Substitutions in a nanobody against an Immunity 53 family protein

The surface the binder covers is made mostly of beta strands and their adjoining loops, with aromatic and aliphatic side chains set among charged ones, most of them acidic. It belongs to an Immunity 53 family protein from Xanthocytophaga, and the sequence used may be a single domain. The binder is a nanobody of 114 residues. Every structure and binding effect described here is computed, and none has been measured.

Target sequence: MNVLKWLEDWYANECNGDWEHGFGIKIETLDNPVWNVTIDLEETALEDVVIPYQYFEKQEGDFYGFKIENKQYNAFGDPSKLEFLLLNFQKIVEDTIRGPEM

Starting nanobody: QVQLVESGGGLVQAGGSLRLSCAASGSVSRLYGSGWYRQAPGKQRELVAAIFDNSDADYADSVKGRFTLSRDNAKNTVYLQMNSLKPEDTAVYYCNVLSSGFYWGQGTQVTVSS

Modelled complex:
Amino acid sequence: MNVLKWLEDWYANECNGDWEHGFGIKIETLDNPVWNVTIDLEETALEDVVIPYQYFEKQEGDFYGFKIENKQYNAFGDPSKLEFLLLNFQKIVEDTIRGPEM
Amino acid sequence: QVQLVESGGGLVQAGGSLRLSCAASGSVSRLYGSGWYRQAPGKQRELVAAIFDNSDADYADSVKGRFTLSRDNAKNTVYLQMNSLKPEDTAVYYCNVLSSGFYWGQGTQVTVSS
């Protein structure tokens, strides 16, 4: 499944007439450069999930990091990582709802 | 642009303490996250301690209970208090911040002699 279509469906399902007025998804670029992804998790299936900060660097210019704490998914990565950061979020959602896949 | 200046490194005997400081200057906006990483010769850079947006600090297992991360938001400065230092803590320590961008300091050497 295309992760962008999955994210659209996830967002649409979280919209209930209330959530979307205070919470949302932010995808932006920051200097140096990096992708920065912020997804609010209040009142979602991930509201109580906590994942301590993880950082991975294979070599200079090949890196990403993420955490879930305080009801927010925060992730960042080098310019080649946007799809990966969204796929990482999708896997966490799916593991939370159905448990880890085989 | 954000400039990072690390200080507080040096040579110390095993069991000793050091306090690293990382002062951010320039166009500093909201500070999403900040922390310390280290790289020993021939190894990949690894997380030591980091804190994001009103979260509790996250620590590498090898430093838990010995190192404490703190912030002074008024001074745009992050500190690493390093206690009970061991020879295996010898590395170049890098400050990193995520704010208007993802910035690294130049690094400060910490050497722990046995």
């Amino acid at each position: 499944m295309n992760v962008l279509k999955w994210l659209e469906d996830w967002y649409a399902n979280e919209c209930n007439g209330d959530w979307e007025h205070g919470f949302g998804i932010k995808i932006e670029t920051l200097d140096n450069p990096v992708w920065n992804v912020t997804i609010d998790l209040e009142e979602t299936a991930l509201e109580d999930v906590v994942i301590p900060y993880q950082y991975f660097e294979k070599q200079e210019g090949d890196f990403y990091g993420f955490k879930i704490e305080n009801k927010q998914y925060n992730a960042f990565g080098d310019p080649s990582k946007l799809e990966f950061l969204l796929l990482n979020f999708q896997k966490i959602v799916e593991d939370t709802i159905r448990g880890p896949e085989m | 642009q954000v400039q990072l200046v690390e200080s507080g490194g040096g040579l110390v005997q095993a069991g000793g303490s050091l306090r690293l400081s990382c002062a951010a200057s320039g166009s500093v906006s909201r500070l999403y996250g900040s922390g310390w990483y280290r790289q020993a010769p021939g190894k990949q850079r690894e997380l030591v301690a980091a804190i994001f947006d009103n979260s509790d600090a996250d620590y590498a297992d090898s430093v838990k209970g010995r190192f404490t991360l703190s912030r002074d938001n008024a001074k745009n400065t992050v500190y690493l208090q390093m206690n009970s230092l061991k020879p295996e803590d010898t590395a170049v320590y890098y400050c990193n911040v995520l704010s208007s961008g993802f910035y690294w300091g130049q690094g400060t050497q910490v050497t722990v002699s046995s």

Numbering runs sequentially along each chain and follows no antibody scheme. In the starting model, the binder's framework residues Tyr37 and Leu47 and its CDR2 residues Ala50 and Phe52 gather around the target's Tyr53, while framework Arg45 forms a salt bridge with the target's Glu57. In CDR3, Phe102 rests against the target's Val34, Phe63 and Phe76. Each trial is compared with the reference, the best design up to that point, which at first is the starting nanobody.

Trial 1 changes Phe52 to Tyr and Asp58 to Asn, both in CDR2, and predicted binding is much weaker. In the reference, Phe52 lies against the target's Tyr53 and Lys67. Asp58 touches the target's Pro52 and Tyr53 and forms a salt bridge with Lys67, though it is also near the like-charged Glu69. The variant has no reliable pose. Losing the charge pair or adding a hydroxyl to a packed ring could each be responsible.

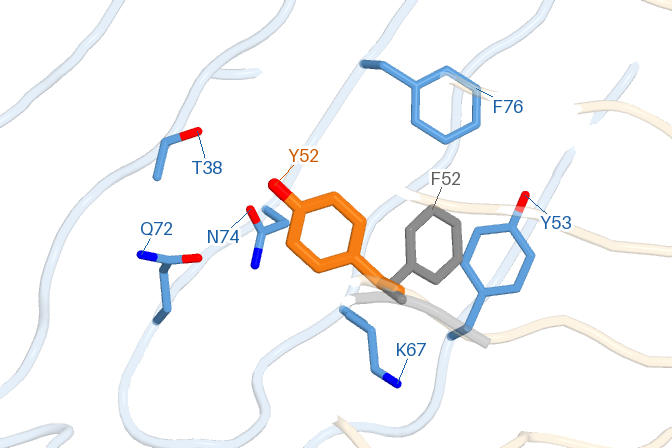
Phe52 to Tyr, overlaid on the reference pose near Tyr53 and Lys67, with the old side chain in gray, the new one in orange and target residues in blue. These views use one predicted model apiece and draw its polar contacts as dashes; the discussion ignores those that don't recur across predictions.

Trial 2 takes Leu98 to Phe in CDR3 and comes out far behind in the prediction. Leucine makes a nonpolar contact with the target's Leu30, whereas the phenylalanine variant cannot be placed with confidence. Both side chains are hydrophobic, so the larger, rigid ring may simply not fit.

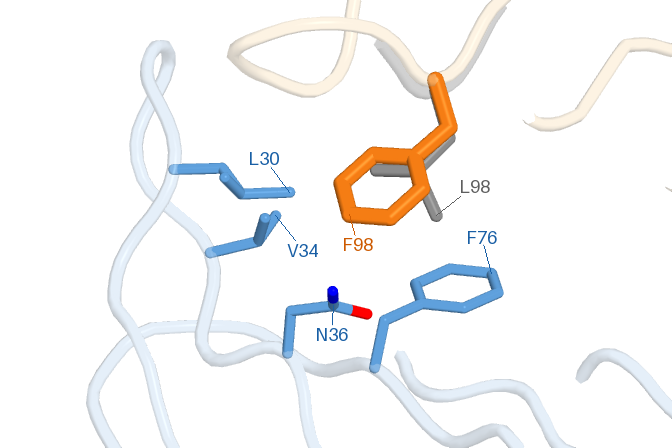
Leu98 to Phe, overlaid on the reference pose near the target's Leu30, Val34 and Phe76.

Trial 3 combines Leu98 to Thr with Tyr103 to Glu in CDR3, and is expected to be a much weaker binder. Before the change, Leu98 meets the target's Leu30, and Tyr103 both leans on and hydrogen-bonds to the target's Asp31. Afterwards no dependable pose emerges. Threonine offers less nonpolar surface and glutamate would put one acid beside another, but their effects cannot be separated.

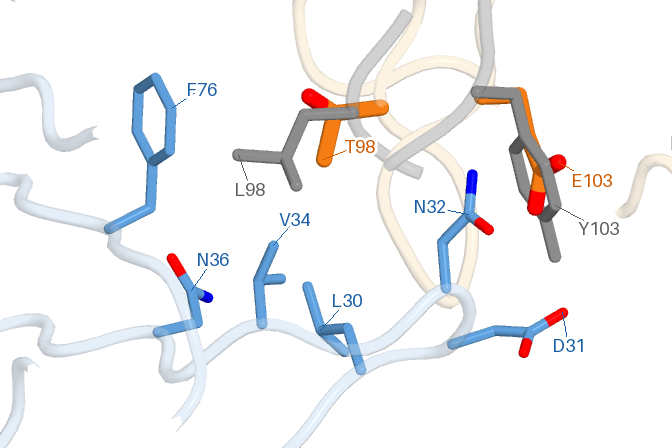
Leu98 to Thr and Tyr103 to Glu, overlaid on the reference pose near the target's Leu30 and Asp31.

Trial 4, Ser55 to Arg in CDR2 with Gly101 to Phe in CDR3, is far inferior by the score. Ser55 sits against the target's Glu69, and Gly101 only grazes the target's Leu30 and Asp31. Arginine might seem a natural partner for Glu69, but the variant's placement is too uncertain to show any pairing. Both substitutions add considerable bulk where there may be little room.

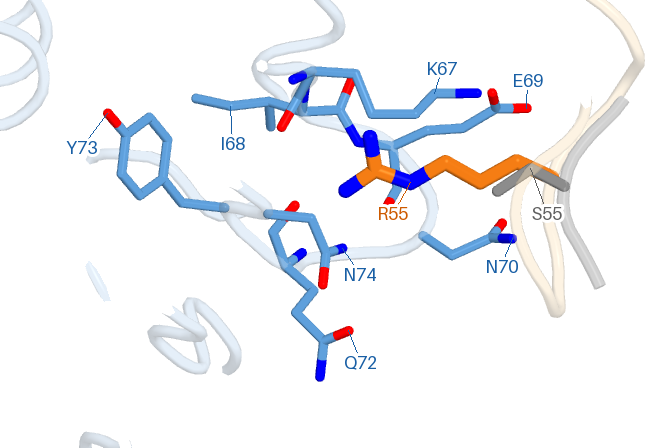
Ser55 to Arg, overlaid on the reference pose near the target's Lys67, Glu69 and Asn70.

Trial 5 makes Asp58 to Thr and Tyr103 to Phe, a pair predicted to be deleterious, though less severely than the preceding ones. Again there is no trustworthy pose. Threonine cannot keep the salt bridge to the target's Lys67, and phenylalanine lacks the hydroxyl for bonding to the target's Asp31, so either loss could matter.

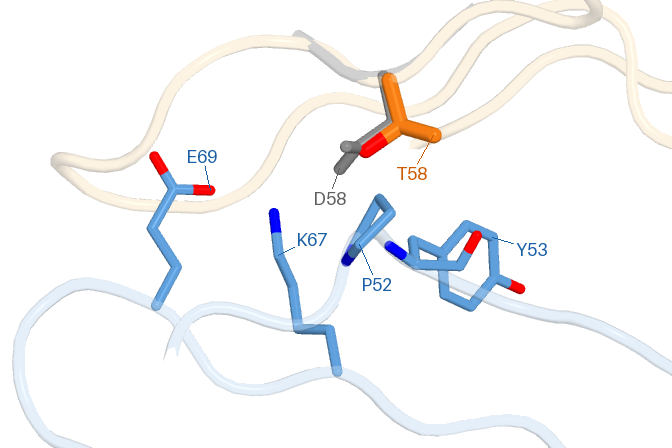
Asp58 to Thr, overlaid on the reference pose near the target's Pro52, Tyr53, Lys67 and Glu69.

Trial 6 changes Gly33 to Asn in CDR1 and Ser99 to Ala in CDR3, and comes out ahead in the prediction. Gly33 has no consistent contact, whereas the asparagine hydrogen-bonds to the target's Tyr53. Position 99 just brushes the target's Leu30 with either side chain. Nearby, the binder's Tyr32 gains a hydrogen bond to the target's Glu28 and packing against Leu30, and the binder's Phe52 reaches Asn74. This suggests a better seated CDR1, although neither substitution can be credited alone. Both are carried into the new reference.

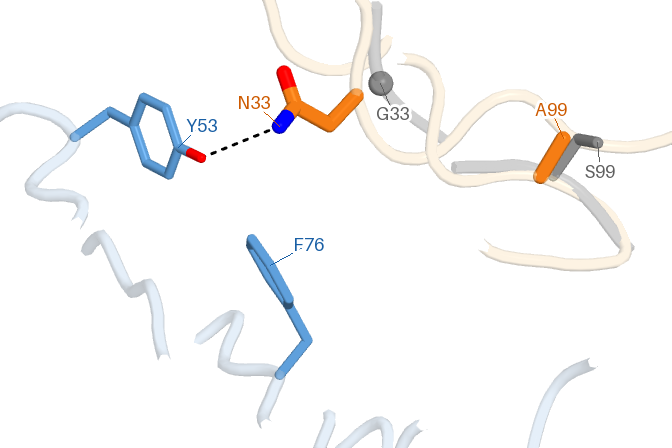
Gly33 to Asn and Ser99 to Ala, with the target's Tyr53 and Phe76.

Trial 7 tests Ser100 to Glu in CDR3, and predicted binding is much weaker. Ser100 makes a backbone-to-backbone hydrogen bond with the target's Asp31, and the variant yields no reliable pose. Glutamate could make the same bond in principle, so the contacts do not explain the drop.

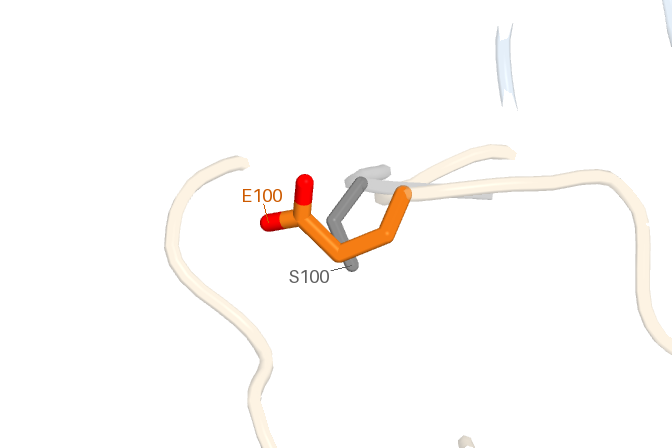
Ser100 to Glu, with no target residue close enough to be drawn.

Trial 8 pairs Asp56 to Gly in CDR2 with the same Ser100 to Glu, and is expected to be a stronger binder than the reference. Asp56 makes only glancing contact with the target's Glu69, while the glycine forms a backbone hydrogen bond to the target's Lys67. Glu100 keeps the backbone bond to Asp31. Elsewhere, the binder's Arg30 gains a salt bridge with Glu28, its Tyr32 meets Asn36 and its Asn54 hydrogen-bonds to Gln72, although its Asn33 loses the bond to Tyr53.

The only difference from trial 7 is Gly56, which therefore accounts for the reversal. It plausibly lets CDR2 settle closer while removing an acid from an acidic neighborhood. Whether Glu100 helps or is merely tolerated is unknown, since Gly56 is not tested without it. Both substitutions join the reference.

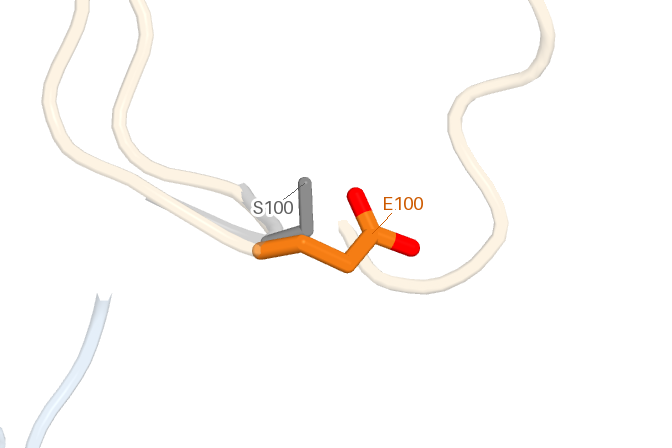
Ser100 to Glu as modelled in trial 8, with no target residue near enough to appear.

In trial 9, Asp58 to Tyr is predicted to be strongly deleterious. The tyrosine still touches the target's Pro52 but gives up the contact with Tyr53 and the salt bridge with Lys67. The effect reaches CDR1, where the binder's Arg30 parts from Glu28 and its Tyr32 from Asn36. Asn, Thr and Tyr at position 58 all remove the negative charge and all appear in variants that fall behind, which suggests that pairing with Lys67 outweighs any repulsion from Glu69.

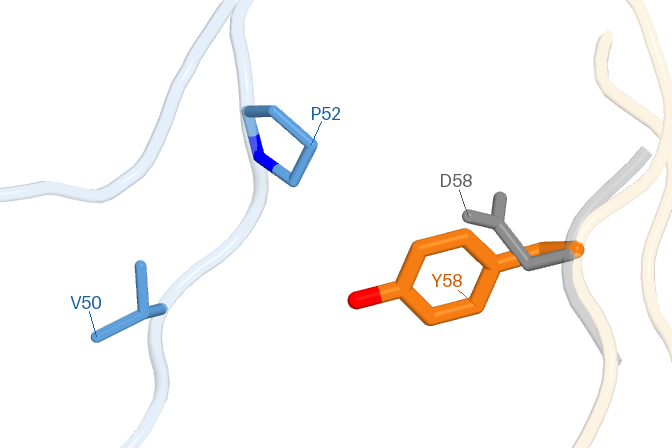
Asp58 to Tyr, with the old binder overlaid on the new pose beside the target's Val50 and Pro52.

Trial 10 brings Phe52 to Tyr together with Ser55 to Gln and finishes far behind in the prediction. Tyr52 keeps the packing on the target's Tyr53 and Lys67 but not on Asn74. Gln55 lies against the target's Glu69 and Asn70, without the hydrogen bond that Ser55 makes to Lys67 in this reference. The binder's Asn54 also loses its bonds to Asn70 and Gln72, and its Tyr32 leaves Asn36. One or both larger side chains probably disturb the close fit of CDR2.

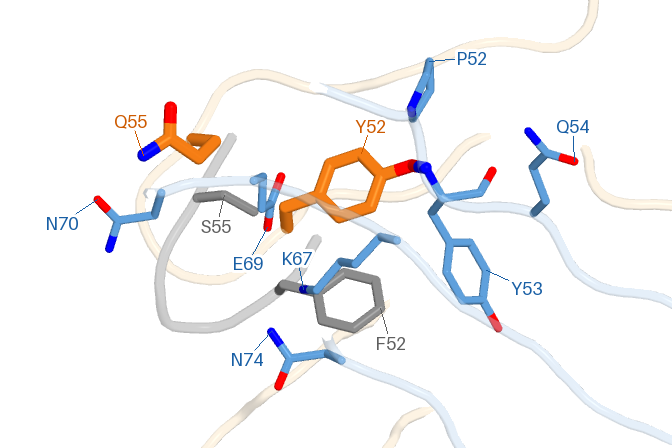
Phe52 to Tyr and Ser55 to Gln, with the target's Tyr53, Lys67, Glu69, Asn70 and Asn74.

Trial 11 changes Arg30 to Ala in CDR1 and Ala99 to Glu in CDR3, and is expected to be a far weaker binder. Arg30 forms a salt bridge with the target's Glu28 despite the nearby Lys26, and Ala99 lightly touches the target's Leu30. The variant has no convincing pose. Removing the salt bridge and bringing a charge toward a leucine are both plausible costs.

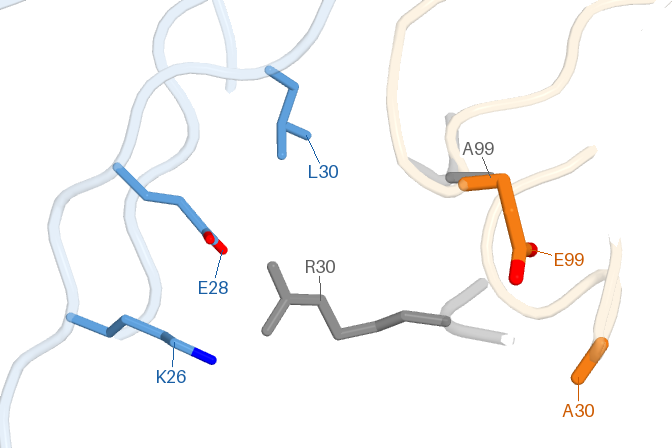
Arg30 to Ala and Ala99 to Glu, overlaid on the reference pose near the target's Lys26, Glu28 and Leu30.

Trial 12, Gly101 to Ala with Tyr103 to Gly, is markedly inferior by the score. In the reference, Gly101 skims the target's Leu30 and Asp31, and Tyr103 now rests on the target's Asn32. The variant cannot be placed reliably. It loses a ring and alters backbone flexibility on both sides of the binder's Phe102, which may unseat that residue.

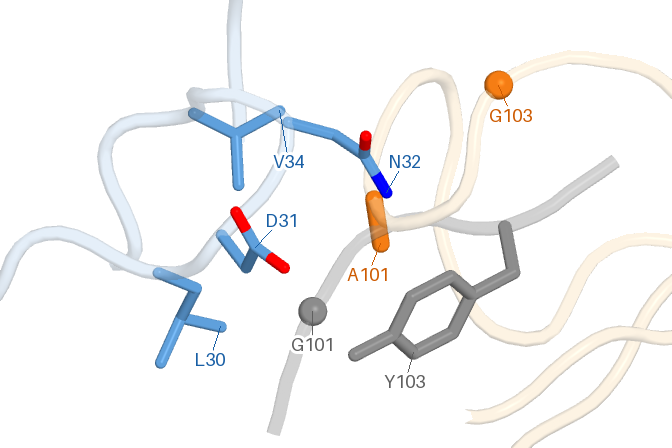
Gly101 to Ala and Tyr103 to Gly, overlaid on the reference pose near the target's Leu30, Asp31 and Asn32.

Trial 13 makes Gly101 to Ser alone, and predicted binding is much weaker. No dependable pose remains. The glycine's faint contacts with the target's Leu30 and Asp31 hardly explain this, so the likelier cause is the shape of the loop, since glycine can adopt backbone angles that other residues resist.

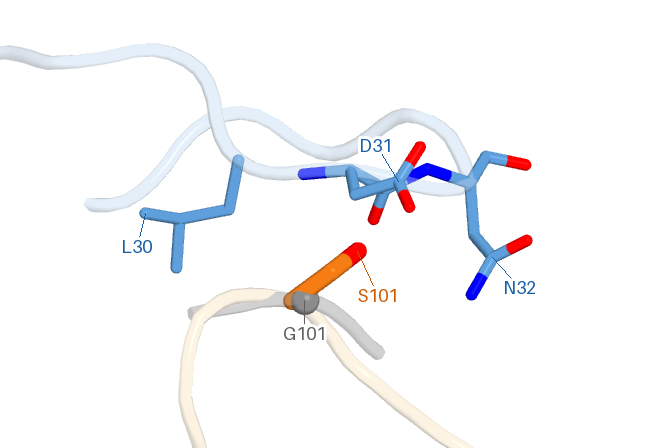
Gly101 to Ser, overlaid on the reference pose near the target's Leu30, Asp31 and Asn32.

With Gly101 to Asp, trial 14 comes out far behind in the prediction. The pose is again uncertain. Repulsion from the target's Asp31 could contribute, but variants carrying neutral Phe, Ala or Ser here fare poorly too. A need for glycine's flexibility or small size fits them all.

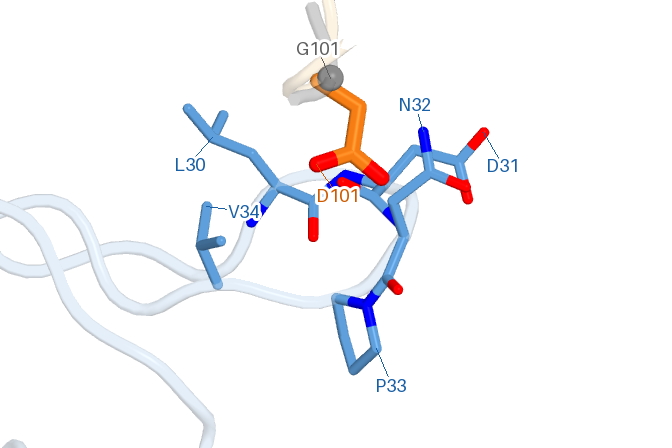
Gly101 to Asp, overlaid on the reference pose near the target's Asp31, Asn32 and Pro33.

Trial 15 takes Phe52 to Gly, which is predicted to be highly deleterious. The ring's packing against the target's Tyr53, Lys67 and Asn74 shrinks to a slight touch on Lys67. The binder's Asn54 loses its bond to Gln72, and its Ser55 and Gly56 lose theirs to Lys67. New contacts, from the binder's Tyr32 to Asn36, Gln44 to Lys58 and Ser55 to Glu69, do not compensate. The ring appears both to fill space and to position CDR2.

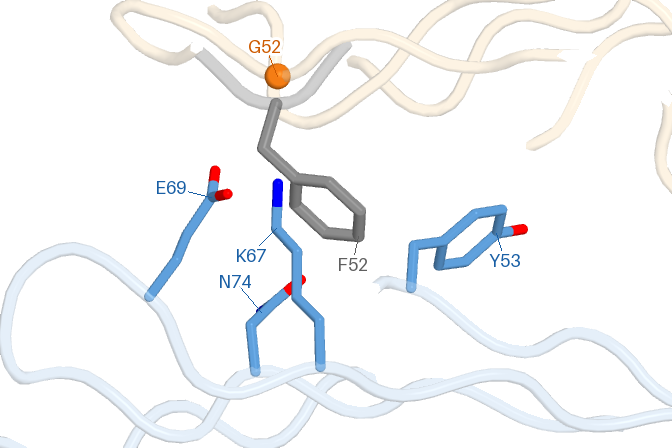
Phe52 to Gly, with the target's Tyr53, Lys67, Glu69 and Asn74.

Trial 16 changes Tyr32 to Phe in CDR1 and is superior by the score. The ring stays against the target's Leu30 and Asn36 but gives up its hydrogen bond to Glu28, while framework Gln44 gains packing on the target's Lys58. The contacts do not fully explain the gain. The hydroxyl may cost more to bury than its bond returns, particularly as the binder's Arg30 already pairs with Glu28. This variant becomes the reference.

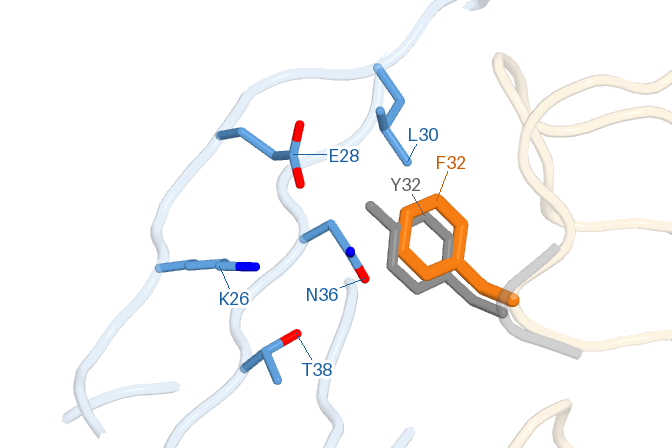
Tyr32 to Phe, with the target's Glu28, Leu30 and Asn36.

The best design overall is that of trial 16, which carries Tyr32 to Phe, Gly33 to Asn, Asp56 to Gly, Ser99 to Ala and Ser100 to Glu. Its interface is modelled with confidence, and its predicted binding is much stronger than that of the starting nanobody.

Final nanobody: QVQLVESGGGLVQAGGSLRLSCAASGSVSRLFNSGWYRQAPGKQRELVAAIFDNSGADYADSVKGRFTLSRDNAKNTVYLQMNSLKPEDTAVYYCNVLAEGFYWGQGTQVTVSS

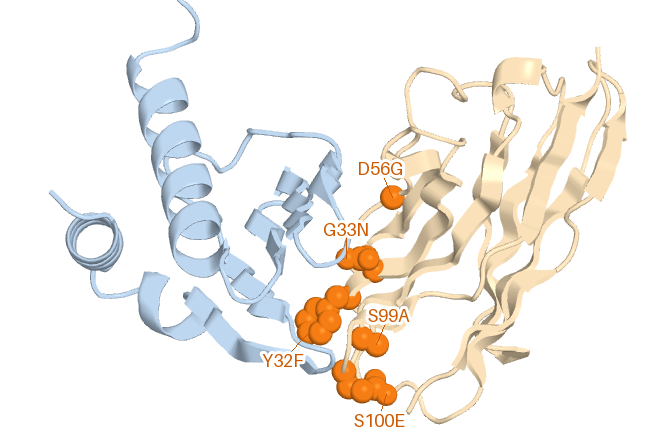
The final complex, with the target in pale blue, the binder in pale orange and the side chains that differ from the start as orange spheres.

Against this target, the predictions favor nonpolar packing on the strands, bordered by specific charge pairs. The target's Leu30 is best served by Phe at binder position 32 and Leu at 98, and its Tyr53, Lys67 and Asn74 by Phe at 52. Binder Arg30 pairs with the target's Glu28, and binder Asp58 with Lys67. Small residues at 55 and 56, Ser and Gly, hydrogen-bond to that same lysine, while Asn54 bonds to Asn70 and Gln72. In CDR3, Gly101 appears to let positions 100 and 102 bond to the backbone of the target's Asp31, with Phe102 covering Val34, Phe63 and Phe76. Phe102 and the framework contacts from Tyr37, Gln44, Arg45 and Leu47 persist from start to finish but are untested by substitution.

The predictions disfavor any side chain tried at 101, an aromatic at 98, removal of the ring at 52, loss of the acid at 58, and Glu100 while Asp56 is still present. With less certainty, because these changes occur only in pairs, they also disfavor Tyr at 52, long side chains at 55, Thr at 98, Glu at 99 and replacement of Arg30 or Tyr103.